# Minibinder substitutions against HIT-like protein bbp_327

The target was the uncharacterized HIT-like protein bbp_327 from Buchnera aphidicola subsp. Baizongia pistaciae.

Target sequence: MCQNIFQKIIKGIIPSKIIYQDKEITAFHDINPIAPIHILVVPNLLIKSLNEINENNKHILGNMLYISIKIAKKFKIDKNGYRLIINCNQHGRQEIQHLHLHLLGGKKLNKI

Starting binder sequence: QSAEEQMEDIMTEFNEAEERGESIAALRRVYRKMLAMAEKVKGDPELFRQAQSRATAMRYNIQDIERQQ

Predicted complex (target, then binder):
């Protein structure tokens, strides 16, 4: 089975500056940032998209959001603000089929 | 307890110590546990890489804290 780039980062196969890691969640910098703070927060277990969330694994969404809040405080973007985005499939422009949350901040972001 | 589970416990210990604001010395003690884990699993290349990557992450986080002091 081929491992995707996030799985390789989580397992340490590809060197990366990991910001946070526990048994369920890993967070690291996006290599192509669109904001001064652009961090990816991902489950360690492969969940392909939001559509794969069910009653048995939905707790991971709460953990992803909570860890994002802690990271925002660590990077001191909590007061001025930040945006959390989860893209789902082609129309949401999800580029890697491994559920991931974008934490964006460090500047005023464009209006939705 | 498997080596992977031991590494996960060390990661949890580090994250909790950082959240509580424990000293640099306390964080360094946990970092050294992960280095010891890397030595213990040296014969398994995949586990060795994982332990080293996790230790490196801890070292960077400690360095960031030191710079803020």
């Amino acid at each position: 089975m081929c491992q995707n780039i996030f799985q390789k980062i989580i397992k340490g196969i590809i060197p990366s500056k990991i910001i946070y890691q526990d048994k369920e969640i890993t967070a690291f910098h996006d290599i192509n940032p669109i904001a001064p703070i652009h961090i990816l927060v991902v489950p360690n277990l492969l969940i392909k998209s939001l559509n794969e969330i069910n009653e048995n694994n939905k707790h991971i969404l709460g953990n992803m959001l909570y860890i994002s809040i802690k990271i925002a405080k660590k990077f001191k973007i909590d007061k001025n603000g930040y945006r959390l985005i989860i893209n789902c499939n082609q129309h949401g422009r999800q580029e890697i089929q491994h559920l991931h949350l974008h934490l964006l901040g460090g500047k005023k972001l464009n209006k939705i | 307890q498997s080596a992977e589970e031991q590494m996960e416990d060390i990661m949890t210990e580090f994250n909790e110590a950082e959240e509580r604001g424990e000293s640099i010395a306390a964080l360094r003690r946990v970092y050294r546990k992960m280095l010891a884990m890397a030595e213990k699993v040296k014969g398994d290349p995949e586990l060795f890489r994982q332990a080293q990557s996790r230790a490196t992450a801890m070292r960077y986080n400690i360095q960031d804290i030191e710079r803020q002091q």

All structures and binding effects here were computed, and confirming them would take experiments.

## 1. Q50D/R54L

Both substitutions fell in helix 3 of the starting binder, which had no reliable modelled placement and so no assignable contacts. The variant was classified as affinity-reducing in the prediction. It could not be placed reliably either, leaving the decline unexplained. The starting binder remained the parent sequence.

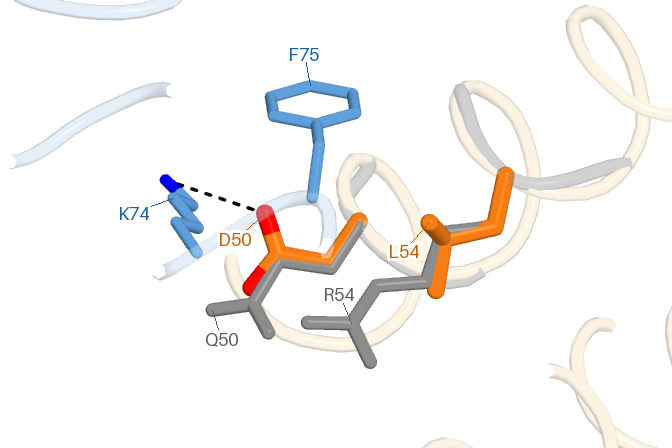
Q50D/R54L near target K74 and F75, with the old binder overlaid on the new pose; old side chains are gray, new ones orange and target residues blue. Dashes in these pictures mark polar contacts in a single prediction; the text counts only contacts that most of the models share.

## 2. E19D/A57N

Binder E19 in helix 1 and A57 in helix 3 likewise had no known partners. The predicted annotation was affinity-enhancing, and the variant became the parent sequence.

The binder now docked, with D19 forming a salt bridge to target K70 and N57 resting against target I18 and hydrogen bonding to its backbone. An amide can pair with exposed backbone as alanine's methyl cannot, which may have helped, though the substitutions were not separated here.

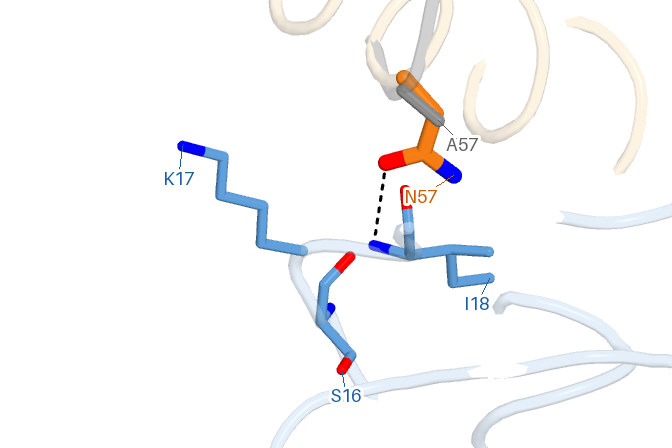
A57N beside target S16, K17 and I18.

## 3. Y31R/R59L/R67A

Binder Y31 in helix 2 and R59 and R67 in helix 3 made no lasting contact with the target. Predicted affinity improved slightly, and all three substitutions were kept. The new residues also stayed off the interface, so contacts did not explain the gain.

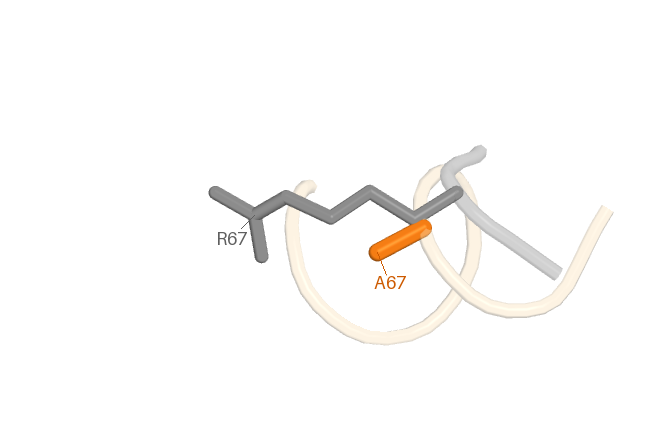
R67A, with no target residue near enough to draw.

## 4. E18M/D64L

Binder E18 in helix 1 had formed a salt bridge with target K74, and D64 in helix 3 another with target K17. The computed classification was strongly affinity-enhancing, and both substitutions were carried forward.

M18 only grazed target K74, and L64 brushed target I19, K74 and F75. Meanwhile, binder Y60 gained packing against target I19 and a hydrogen bond to target H29. Giving up the salt bridges may have let helix 3 settle more favorably against the target.

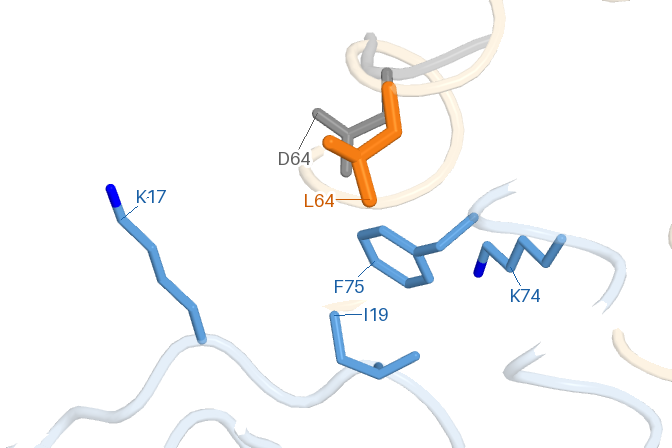
D64L among target K17, I19, K74 and F75.

## 5. I65V

Binder I65 in helix 3 had no consistent target partner. The substitution was annotated as slightly affinity-enhancing in the prediction and was retained. The smaller valine had no partner either, and the interface offered no explanation.

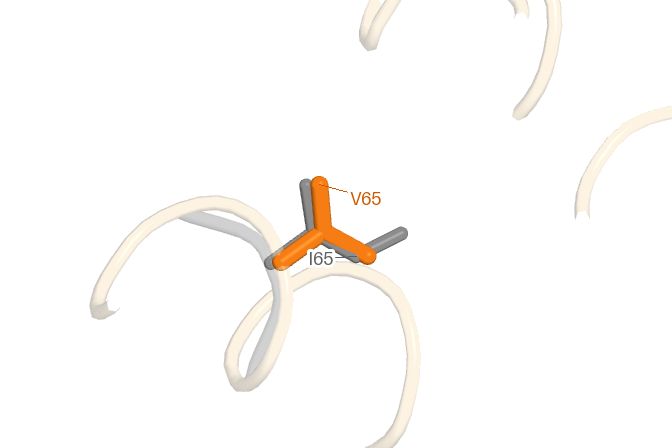
I65V, with no target residue in drawing range.

## 6. M11Q/M37F

Binder M11 in helix 1 had rested against target Q21, while M37 in helix 2 lay outside the interface. Modelled affinity improved, making this the parent sequence.

Q11 hardly reached target Q21 and F37 made no lasting contact, but binder R54 now lay against target Q21 and hydrogen bonded to it. Replacing M11 may have made room for the arginine, although a contribution from M37F could not be excluded.

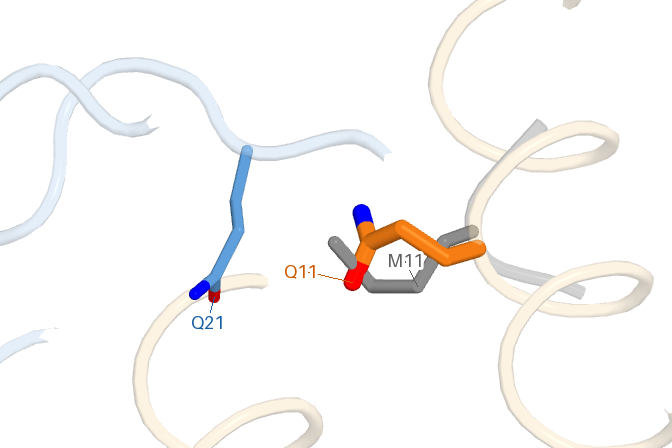
M11Q next to target Q21.

## 7. A3P/Q50L/L64E

Binder A3 in helix 1 was off the interface. In helix 3, Q50 leaned on target K11, and L64 lightly touched target I19, K74 and F75. The predicted class was slightly affinity-reducing, and the parent sequence stood.

P3 stayed clear, L50 still met target K11, and E64 formed a salt bridge with target K17. Binder E8 and Q11 gained hydrogen bonds to target backbone, but N57 lost its own, and Y60 lost its contacts with target I19 and H29. Y60 had also lacked these alongside D64, suggesting that an acid here drew helix 3 out of position.

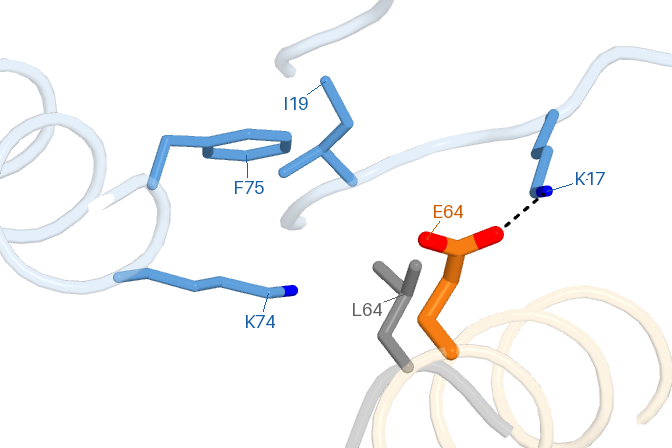
L64E among target K17, I19, K74 and F75.

## 8. N61M/Q68Y

In helix 3, binder N61 had hydrogen bonded to target K74 and the backbone of target I18. Binder Q68 had bonded to the target's K74 backbone and touched its K76. The computed annotation was strongly affinity-reducing, and the variant was dropped.

M61 lay against target I19 and K74, and Y68 against target K74 and F75, without those bonds. Binder R54 and N57 lost their hydrogen bonds too, though E8 and Q11 gained new ones. Added bulk apparently could not replace the polar pairing along helix 3.

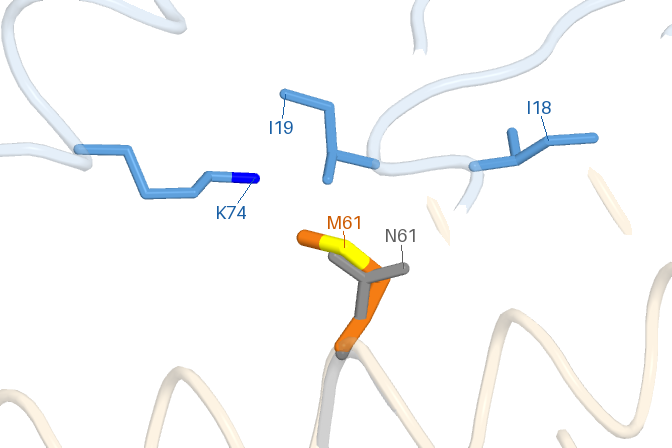
N61M beside target I18, I19 and K74.

## 9. D19E/N57A/N61D

Binder D19 had paired with target K70. N57 and N61 had both bonded to the target's I18 backbone, and N61 also to its K74. Predicted affinity worsened greatly, and the parent sequence was kept.

The binder no longer docked reliably. Neither alanine nor charged aspartate can donate a side-chain hydrogen bond, so losing the amides was a plausible cause.

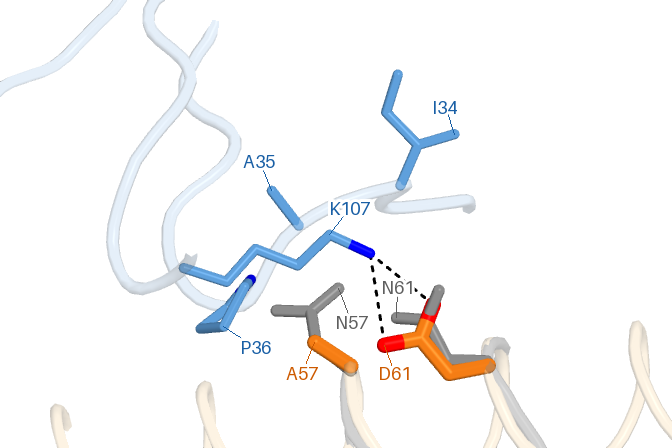
N57A/N61D near target I34, A35, P36 and K107, with the old binder overlaid on the new pose.

## 10. Q63E

Binder Q63 in helix 3 had no persistent target contact. The variant was classified as affinity-neutral in the prediction and was not adopted. E63 found no partner either, so the added charge probably lay too far from the target to matter.

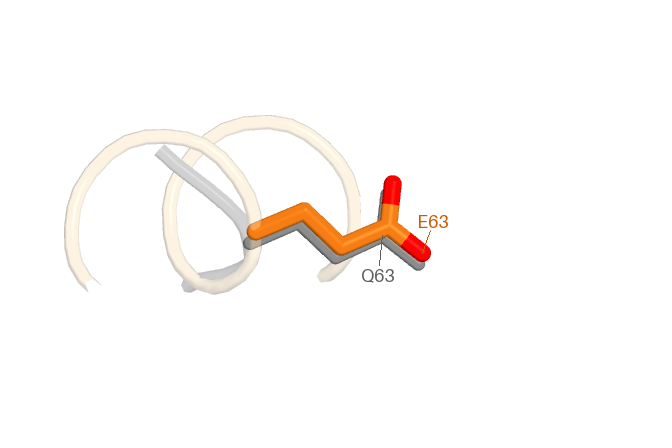
Q63E, with no target residue close enough to show.

## 11. Y60M/N61L

Binder Y60 had lain against target K17 and I19 and hydrogen bonded to target H29, while N61 linked the target's I18 backbone and K74. The predicted annotation was strongly affinity-reducing, and neither substitution was kept.

M60 touched only target K17, and L61 only target I19. Binder N15 also came away from target Y20, and R54 from target Q21. The nonpolar replacements could not reproduce the hydrogen bonds, which likely contributed.

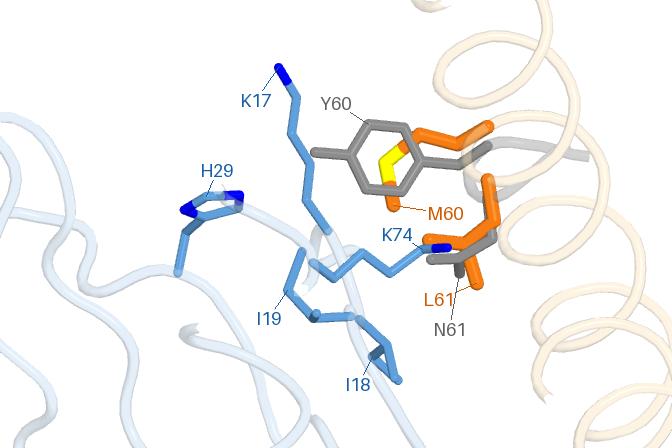
Y60M/N61L with target K17, I18, I19, H29 and K74.

## 12. R54L/N61I

Binder R54 had packed and hydrogen bonded with target Q21, and N61 had bonded to target I18 and K74. Computed affinity fell sharply, leaving the parent sequence unchanged.

No dependable binding arrangement emerged. Both substitutions removed hydrogen-bonding groups, and the result fitted the earlier declines involving N61 without isolating that position.

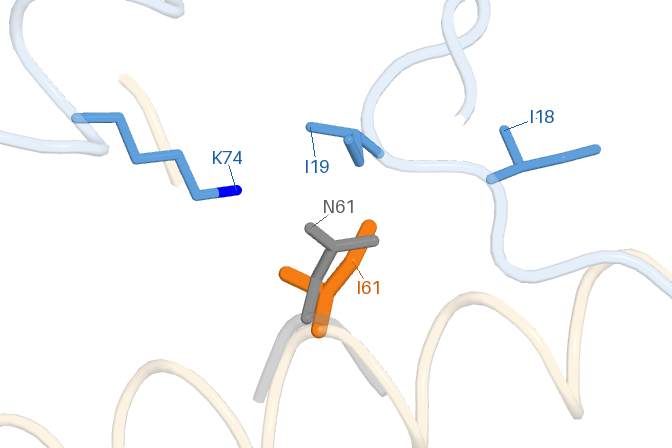
N61I near target I18, I19 and K74.

## 13. R49Q/N61M

Binder R49 in helix 3 had rested on target loop residues G12 and I13, while N61 bonded to target I18 and K74. The modelled classification was strongly affinity-reducing, and the variant was set aside.

Q49 hydrogen bonded to the loop's backbone, but M61 again offered only packing against target I19 and K74. Binder N57 lost its backbone bond, and N15 its contact with target Y20. Both N61M variants had now fared poorly with different accompanying substitutions, pointing to the loss of N61.

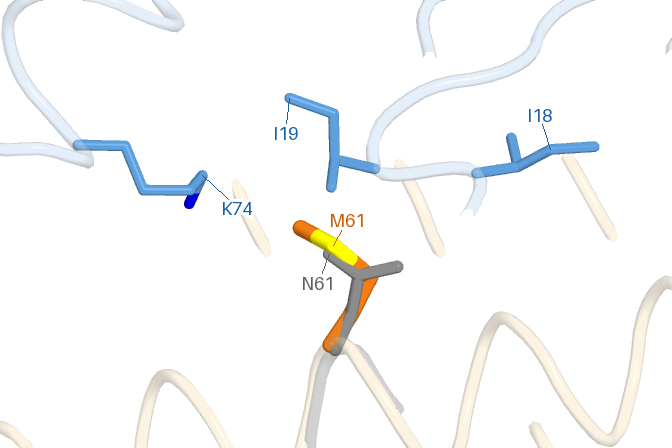
N61M with target I18, I19 and K74.

## 14. E8D/M18E

In helix 1, binder E8 had leaned on target K23, and M18 had grazed target K74. The predicted annotation was affinity-neutral, so the parent sequence stayed.

D8 kept its contact, and E18 restored the salt bridge to target K74. Binder Y60 and L64 gained packing with target H29 and F75 respectively, while R54 left target Q21. These changes may have cancelled out. Tolerance of E18 also hinted that D64L had mattered more in variant 4.

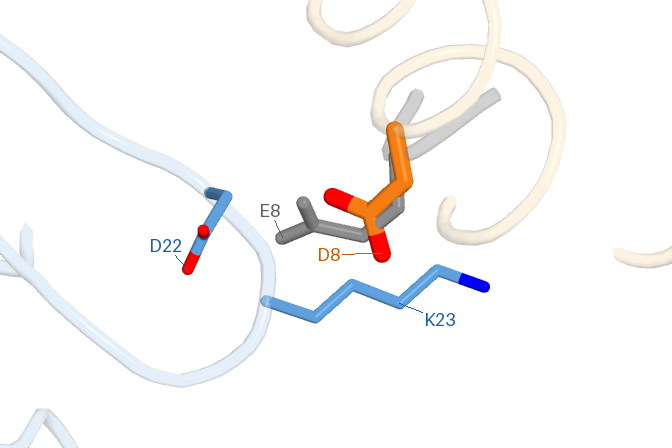
E8D beside target D22 and K23.

## 15. N15Q

Binder N15 in helix 1 had sat against target Y20 and hydrogen bonded to the backbone of target Q21. Expected affinity worsened greatly, and the substitution was discarded.

Q15 kept both interactions, and helix 1 gained contacts with target Q21 and K23. However, binder E8 and R54 lost packing, and N57 lost its bond to the target's I18 backbone. The extra methylene may have preserved the local bond only by shifting the rest of the binder.

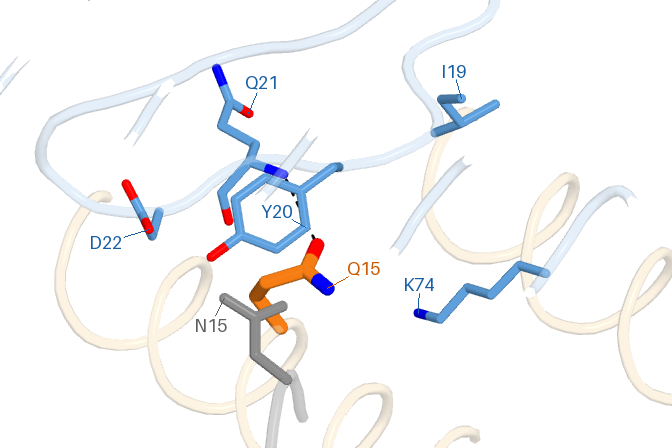
N15Q among target I19, Y20, Q21, D22 and K74.

## 16. E46D/S53H

In helix 3, binder E46 and S53 had only skimmed target K11 and G12 respectively. The computed class was affinity-neutral, and the variant was not carried forward.

D46 lost contact, whereas H53 hydrogen bonded to the target's I9 backbone and met its G12 and P15. Binder R49 and N57 gained bonds to the backbone of target K11 and S16 respectively. The contacts did not explain why these additions brought no benefit.

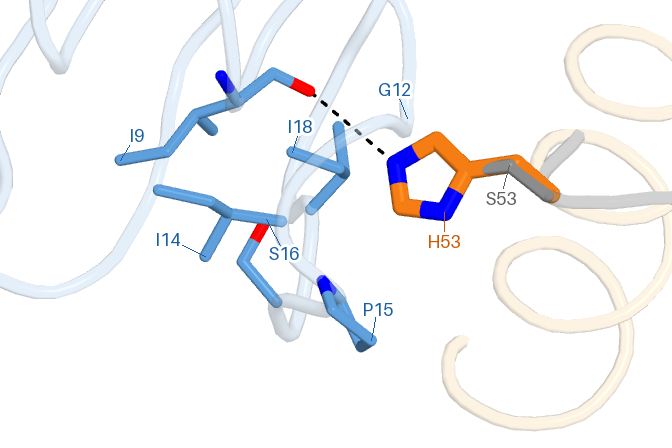
S53H with target I9, G12, I14, P15, S16 and I18.

## 17. D19E

Binder D19 had formed a salt bridge with target K70. Predicted affinity was about maintained, and the parent sequence kept aspartate.

E19 preserved the bridge and added packing, probably because the flexible lysine accommodated either length. This suggested that A57N had driven the gain in variant 2, and the asparagine replacements the loss in variant 9.

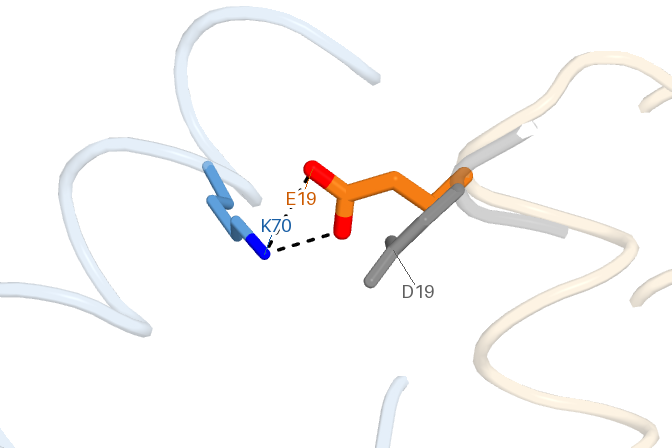
D19E next to target K70.

## 18. T12A

Binder T12 in helix 1 had no stable target contact. The substitution was classified as slightly affinity-enhancing in the prediction and entered the parent sequence.

A12 also stayed clear, while binder Y60 gained packing against target H29. That contact had appeared without net benefit in variant 14, so it was at best a tentative explanation.

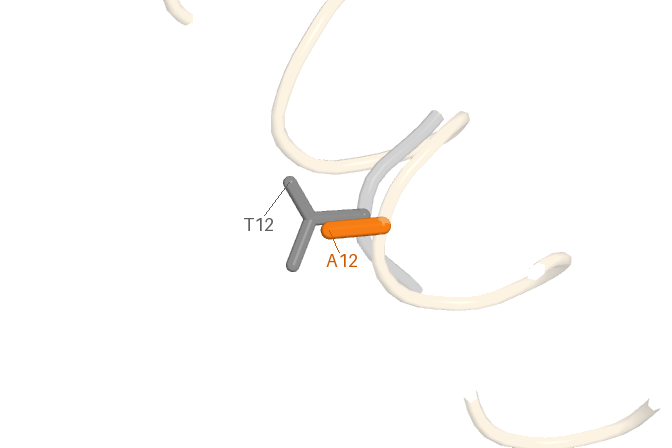
T12A, with no target residue near enough to show.

## 19. N15L

Binder N15 had contacted target Y20 and bonded to the backbone of target Q21. The modelled annotation was strongly affinity-reducing, and the substitution was not kept.

The binder could no longer be placed with confidence. Leucine is close to asparagine in size but lacks its amide, so together with N15Q this suggested that the site needed both hydrogen bonding and a short reach.

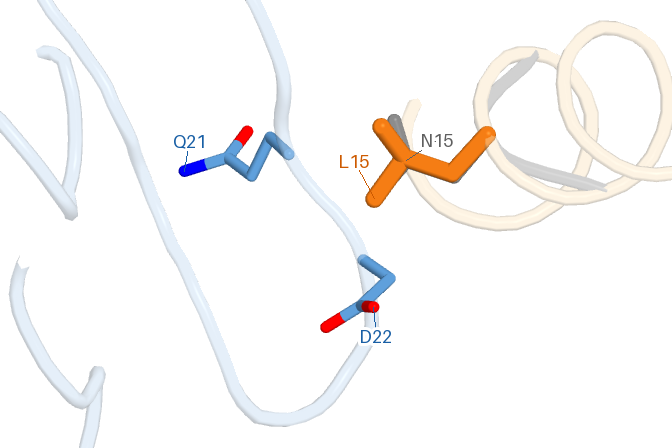
N15L near target Q21 and D22, with the old binder overlaid on the new pose.

## Final design and target preferences

Variant 18 was the best design, with a confidently modelled interface and far better predicted binding than the start. It carried M11Q/T12A/E18M/E19D/Y31R/M37F/A57N/R59L/D64L/I65V/R67A.

Final binder sequence: QSAEEQMEDIQAEFNEAMDRGESIAALRRVRRKMLAFAEKVKGDPELFRQAQSRATNMLYNIQLVEAQQ

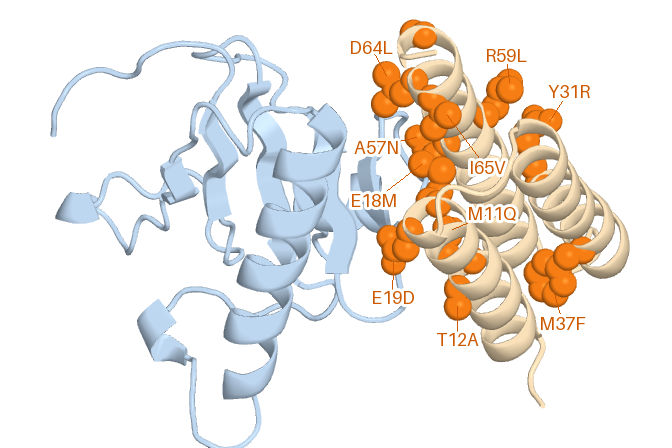
The final complex, with the target pale blue, the binder pale orange and side chains that differ from the start as orange spheres.

Above all, the predictions favored short amides on binder helices 1 and 3 that paired with target backbone: N15 with target Q21, and N57 and N61 with target I18. The evidence was most direct for N15, which was changed alone. Every variant replacing N61 fared far worse, though always with other substitutions.

Around these, the favored binder had Y60 against target K17, I19 and H29, leucine at 64 beside target F75, and either acid at 19 facing target K70. Binder E8, R49, R54 and Q68 completed the interface at target K23, G12/I13, Q21 and K74 respectively, with less evidence that each was needed.

The predictions argued against lengthening N15, putting hydrophobic side chains at binder positions 15 or 61 and, more tentatively, placing an acid at 64. Extra contacts at the edge appeared to count for less than keeping the central asparagines aligned with the target's backbone.